Designing a nanobody against an ArsR family regulator

The target is an ArsR family transcriptional regulator from Caenispirillum bisanense.

Target sequence: MSMTGDPQTQVMADRLAALGHPTRITIVEHLAHCPEGLAVTALQEALGIPLSTLSHHLVKLVHCGIVSQHRNGRTLLCRVEAGVLADVSSRLSPAARPPDGEA

Starting nanobody, numbered sequentially along the chain: QVQLVESGGGLVRPGGSLRLSCAASGSTLSLSIMGWYRQAPGKQRELVARIYIGGNTNYADSVKGRFTISRDNAKNAVYLQMNSLKPEDTAVYYCNARRYTSSVSEYWGQGTQVTVSS

Computed backbone of the complex, before any changes:
Amino acid sequence: MSMTGDPQTQVMADRLAALGHPTRITIVEHLAHCPEGLAVTALQEALGIPLSTLSHHLVKLVHCGIVSQHRNGRTLLCRVEAGVLADVSSRLSPAARPPDGEA
Amino acid sequence: QVQLVESGGGLVRPGGSLRLSCAASGSTLSLSIMGWYRQAPGKQRELVARIYIGGNTNYADSVKGRFTISRDNAKNAVYLQMNSLKPEDTAVYYCNARRYTSSVSEYWGQGTQVTVSS
């Protein structure tokens, strides 16, 4: 029997665990400023890290749904899921919740 | 439009120190790769130091252990601390910003002279 028991709480825990690394926070922050998405190669150049290291971090962010990837021609674009970030923020900070959640 | 303005150059004796500053206006630099390049007369412009958006740094072999790049995102500025200066460090030093968004943008300052001479 899971200690959490609630599937939505487990999803939130997985998302927070994925964000619990300086590199992954930096990736998410950068992608948040590029709503159309950003190529993996552009992310690599901005961070100055090996591709294998970046791929490791992206796998974790994609697995929990914070980042999505889609192909545009030969390019693999990374995009932050703004709705997922909003869910994380509002669940942990009720004062920042949208008004309909508090009315 | 980003504008980069370098300061802190000057004349210094061998073994001395200088601190270069680069202030940016027109946009925040927290999402930019920042760098210092230098060009001595008759030579190609070369990378001296770079700081990436996550804080990783890269240095030319000739300056490792003597120079330190840093940034202060609150002041929208980047710095180059230059210690143990040598005559071969004499050059015009340029601040550079490169941003990877939907396109690649690159900005250069006008340069500041560093002269190391007895």
């Amino acid at each position: 029997m899971s200690m959490t028991g609630d599937p939505q709480t487990q999803v939130m825990a997985d998302r927070l665990a994925a964000l619990g690394h300086p590199t992954r926070i930096t990736i998410v922050e950068h992608l948040a400023h590029c709503p159309e998405g950003l190529a993996v190669t552009a992310l690599q150049e901005a961070l100055g890290i090996p591709l294998s290291t970046l791929s490791h971090h992206l796998v974790k962010l994609v697995h929990c749904g914070i980042v999505s990837q889609h192909r545009n021609g030969r390019t693999l674009l990374c995009r932050v899921e703004a709705g997922v970030l909003a869910d994380v923020s509002s669940r942990l900070s009720p004062a920042a919740r949208p008004p309909d959640g508090e009315a | 439009q980003v504008q980069l303005v370098e300061s802190g150059g000057g004349l210094v004796r061998p073994g001395g120190s200088l601190r270069l500053s680069c202030a940016a206006s027109g946009s925040t630099l927290s999402l930019s790769i920042m760098g210092w390049y230098r060009q001595a007369p008759g030579k190609q412009r070369e990378l001296v130091a770079r700081i990436y958006i996550g804080g990783n740094t890269n240095y030319a072999d000739s300056v490792k252990g003597r120079f330190t790049i840093s940034r202060d995102n609150a002041k929208n500025a980047v710095y180059l601390q230059m210690n143990s200066l040598k005559p071969e460090d004499t050059a015009v030093y340029y601040c550079n910003a490169r941003r990877y968004t939907s396109s690649v943008s690159e900005y250069w300052g006008q340069g500041t002279q560093v002269t190391v001479s007895s």

All structures and outcomes here are computed rather than measured, and come from assessing the interface of each predicted complex.

Step 1. The binder takes L31V, I33V, Y52E and Y100H. In CDR1, L31 rests on target H33 and I33 on target A46. Y52 in CDR2 covers target A46, L47 and G48. Y100 in CDR3 lies against target A42, E45 and A46, hydrogen bonding to E45 and, through its backbone, to target H30. The variant scores far below the starting design, which remains the running best. No reliable complex emerges, perhaps because four contact residues shrink at once.

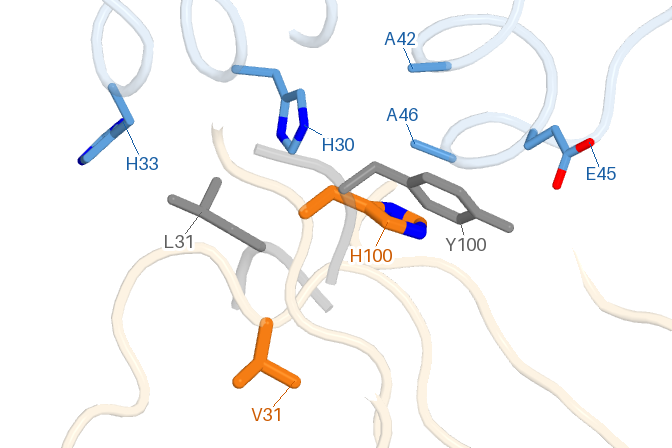
Y100H and L31V, overlaid on the earlier pose near target H30, H33, A42, E45 and A46, with old side chains gray, new ones orange and target residues blue. Here and below, any dashes link polar atoms that lie close in one sampled model; the description keeps to bonds found in a majority of the models.

Step 2. I53P is paired with Y100H. The binder's I53, in CDR2, contacts target T26, H30, A46 and L47 and shares a backbone hydrogen bond with A46. This is a poorer predicted binder than the running best. Proline keeps only the H30 contact, histidine keeps only packing on E45 and A46, and binder N56 loses its hydrogen bond to the target L47 backbone. Proline, rigid and lacking an amide hydrogen, probably suits this backbone pairing badly, though either mutation could contribute.

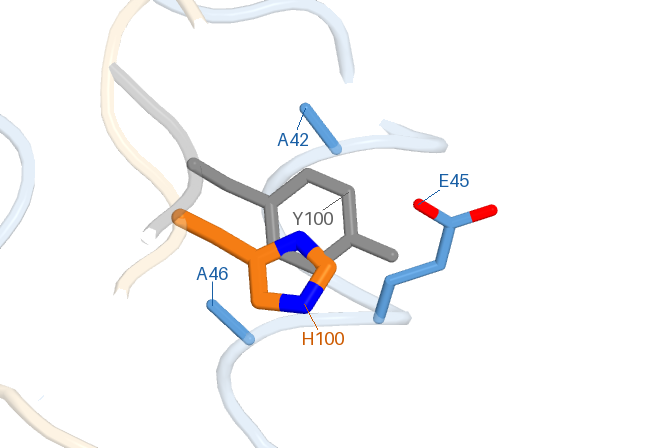
Y100H beside target A42, E45 and A46.

Step 3. I33L, Y52T, I53S and Y100H replace four binder residues that all touch target A46. The design underperforms in silico by a wide margin. Its placement is uncertain, plausibly because the smaller, polar threonine and serine cannot cover the nonpolar surface of target A46 and L47.

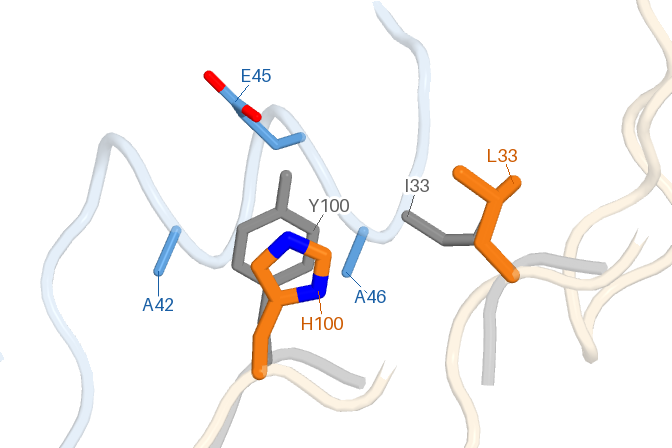
Y100H and I33L, overlaid on the earlier pose near target A42, E45 and A46.

Step 4. G54L enlarges a CDR2 residue that only grazes target T26 and L47, while S103R changes a CDR3 residue with no lasting contact. The pair scores about level with the running best and is not kept. Leucine packs against target T23, T26 and L47, arginine finds no partner, and binder Y52 loses target A46. The gain and the loss may cancel.

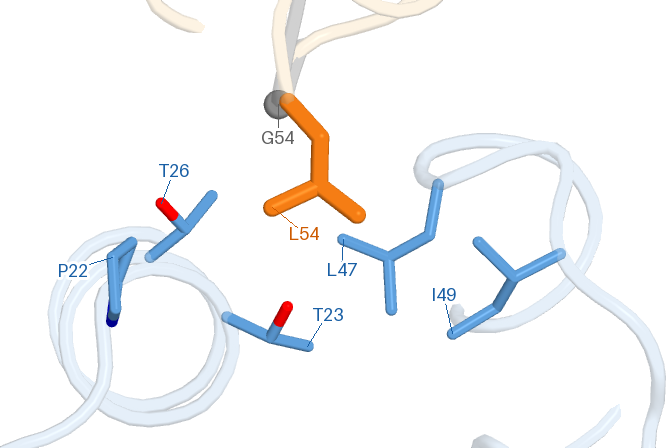
G54L among target P22, T23, T26, L47 and I49.

Step 5. L31R, I33F, Y52W and I53R alter the binder residues facing target H33 and the patch around A46 and L47. The result is a much poorer predicted binder, with no dependable pose. All four replacements are larger and two are charged, so crowding and burial of charge are both possible causes.

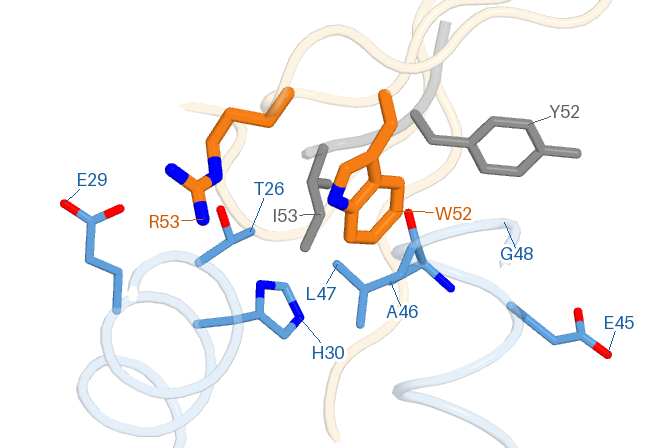
Y52W and I53R, overlaid on the earlier pose near target T26, E29, H30 and E45 to G48.

Step 6. Y52R and Y100E exchange the binder's two tyrosines on target A46 for charged residues. The variant falls far below the running best in score, and its binding mode is unresolved. Two aromatic surfaces are gone, and the new glutamate would probably be repelled by target E45.

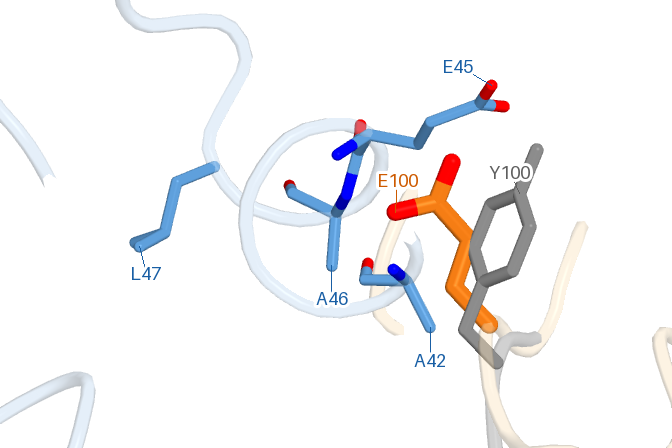
Y100E, overlaid on the earlier pose near target A42, E45, A46 and L47.

Step 7. Y52L and I53Q change the CDR2 neighbors that share target A46 and L47. In silico, the design underperforms heavily. No convincing complex forms in the model. Leucine lacks tyrosine's flat face and glutamine brings an amide to a largely nonpolar site, and either might be responsible.

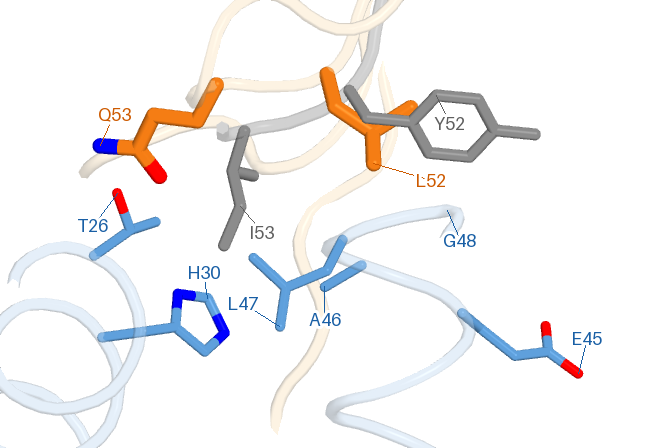
Y52L and I53Q, overlaid on the earlier pose near target T26, H30 and E45 to G48.

Step 8. L31I and I53L swap isomers at the binder positions touching target H33 and target T26, H30, A46 and L47, respectively. The variant scores below the running best. L53 preserves isoleucine's contacts, but I31 lets go of the target and binder T101 loses target C34. Binder S32 gains a hydrogen bond to target H30 and packing on A46, apparently too little compensation. Side-chain shape seems to matter even at constant size.

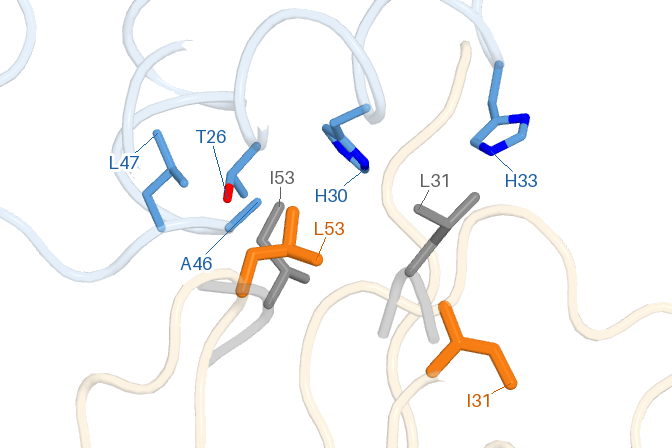
I53L and L31I near target T26, H30, H33, A46 and L47.

Step 9. S32Y changes a CDR1 residue with no stable contact, and Y100R replaces the tyrosine spanning target H30, A42, E45 and A46. This design outperforms the start in silico and becomes the running best. R100 gives up H30 and A46 but packs on A42 and E45, hydrogen bonds to target T41 and forms a salt bridge with E45. Binder R98 also pairs with E45, binder I33 packs against it, and binder T101 reaches target L38. Charge complementarity is a likely reason, although Y32, itself making no steady contact, could help indirectly.

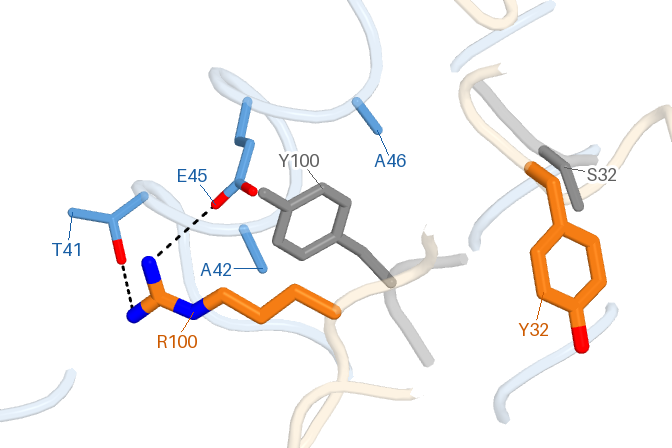
Y100R and S32Y, with target T41, A42, E45 and A46.

Step 10. Y32S and R100Y undo the preceding mutations, removing R100's salt bridge to target E45. They come with R99S, at a residue brushing target H30, H33 and C34, and S105E, at one without steady contact. The variant is a far poorer predicted binder and has no trustworthy pose. Since the start docks with S32 and Y100, suspicion falls on the other two mutations, which may disturb CDR3 or make it too negative near target E45.

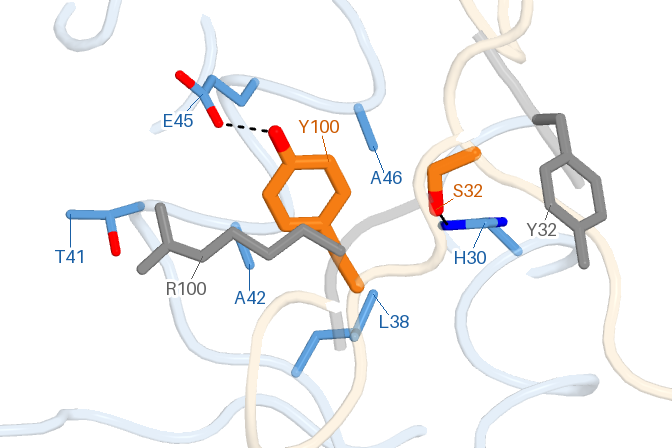
R100Y and Y32S, with target H30, L38, T41, A42, E45 and A46.

Step 11. The binder receives I33V, G54L, R99V and R100Y. Beforehand, I33 contacts target E45 and A46, R100 engages target T41, A42 and E45, and G54 and R99 only skim the surface. The combination scores above the running best and replaces it. V33 keeps A46, L54 covers target T23, T26 and L47, and Y100 recovers A46 and its backbone bond to target H30. Binder N56 adds a hydrogen bond to the target G48 backbone. V99 makes no steady contact, and both salt bridges and the target L38 contact disappear. Broader packing may outweigh these losses, but no single mutation can be credited, and G54L brought no net gain in step 4.

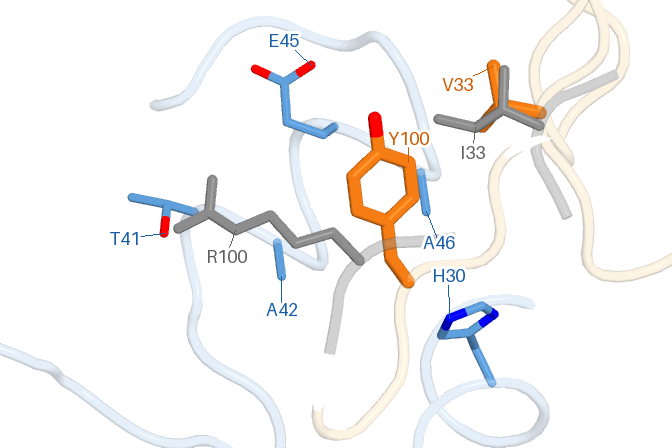
R100Y and I33V near target H30, T41, A42, E45 and A46.

Step 12. L29F alters a CDR1 residue with no persistent contact, and S102G a CDR3 residue at the fringe of target L38. The outcome is a better predicted binder, and both mutations join the running best. The contacts are essentially unchanged and do not explain the gain. An effect on loop shape is possible.

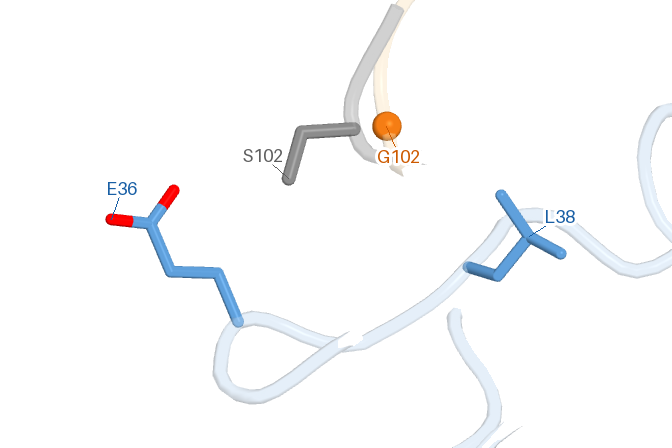
S102G near target E36 and L38.

Step 13. Y32L, Y52A, G102T and S103R come together. Of the original residues, only binder Y52 has substantial contacts, with target A46 to G48. The design scores far below the running best. A52 scarcely reaches that patch, binder I53 loses target T26 and H30, and binder N56 loses its bond to target L47. New packing by binder L54 on target I49 and N56 on G48 suggests that CDR2 shifts without the tyrosine ring.

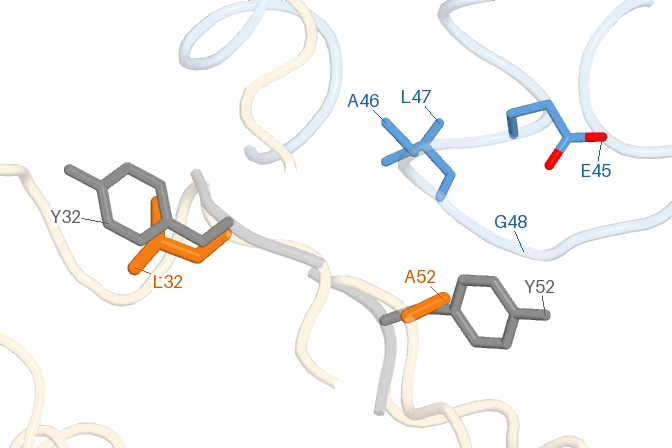
Y52A and Y32L, with target E45, A46, L47 and G48.

Step 14. V99I and S103R modify two CDR3 residues that have no consistent target contact. The variant performs about the same in silico, so the running best stands. Neither new side chain engages the target, which probably explains the indifference.

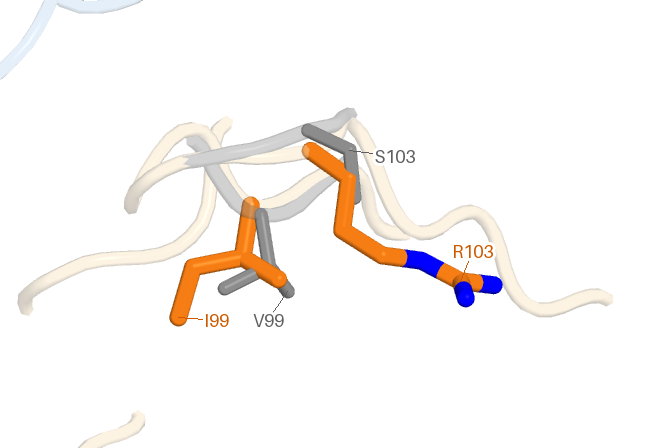
V99I and S103R, with no target residue close enough to draw.

Step 15. The mutations are L31S, Y52R, Y100L and G102Y. Binder L31 now rests on target H30 and H33, the tyrosines flank target A46, and G102 grazes target L38. The predicted binder is much poorer. S31 and Y102 make only glancing contact, and L100 loses target A42 and the H30 bond. R52 bonds to the target E45 backbone but retains packing only on L47. Binder T28 gains target H33 and binder R98 pairs with E45, yet these additions seem unable to replace the lost packing.

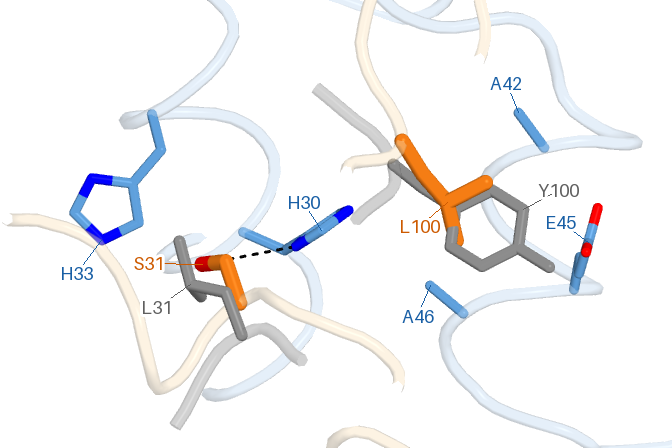
Y100L and L31S near target H30, H33, A42, E45 and A46.

Step 16. L31H, I53Y, L54T and T101V affect all three binder loops. L31 touches target H30 and H33, I53 and L54 share target T26 and L47, and T101 meets target C34. The variant underperforms severely in silico and cannot be placed with confidence. Tyrosine may crowd position 53 while threonine covers less at 54, but the effects cannot be separated.

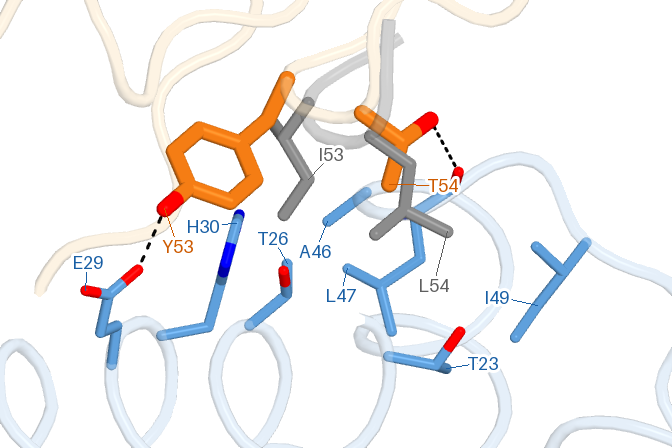
I53Y and L54T, overlaid on the earlier pose near target T23, T26, E29, H30, A46, L47 and I49.

The best design overall comes from step 12 and carries L29F, S32Y, I33V, G54L, R99V and S102G. It is a far better predicted binder than the start, with a confidently modelled interface.

Final sequence: QVQLVESGGGLVRPGGSLRLSCAASGSTFSLYVMGWYRQAPGKQRELVARIYILGNTNYADSVKGRFTISRDNAKNAVYLQMNSLKPEDTAVYYCNARVYTGSVSEYWGQGTQVTVSS

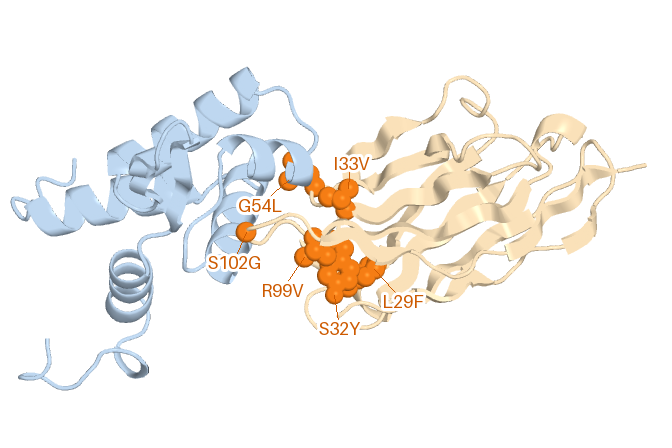
The final complex, with the target pale blue, the binder pale orange and side chains that differ from the start as orange spheres.

The predictions favor a binder that covers the helical surface around target A46 and L47 with aromatic and aliphatic side chains. In CDR2, they favor tyrosine at 52 and isoleucine at 53, whose backbone pairs with target A46. Every variant replacing either scores lower, though always with other mutations present. Binder L54 extends the packing to target T23 and T26, and N56 bonds to the backbone of target L47 and G48.

In CDR1, the favored design sets leucine at 31 against target H30 and H33, and valine at 33 against target A46. In CDR3, T101 meets target C34, while position 100 accepts either tyrosine for packing or arginine for pairing with target E45.

The predictions argue against small or charged residues at binder position 52, against proline, polar or bulky residues at 53, and against histidine, leucine or glutamate at 100. They also suggest that extra contacts or salt bridges are of little use when the central packing is lost.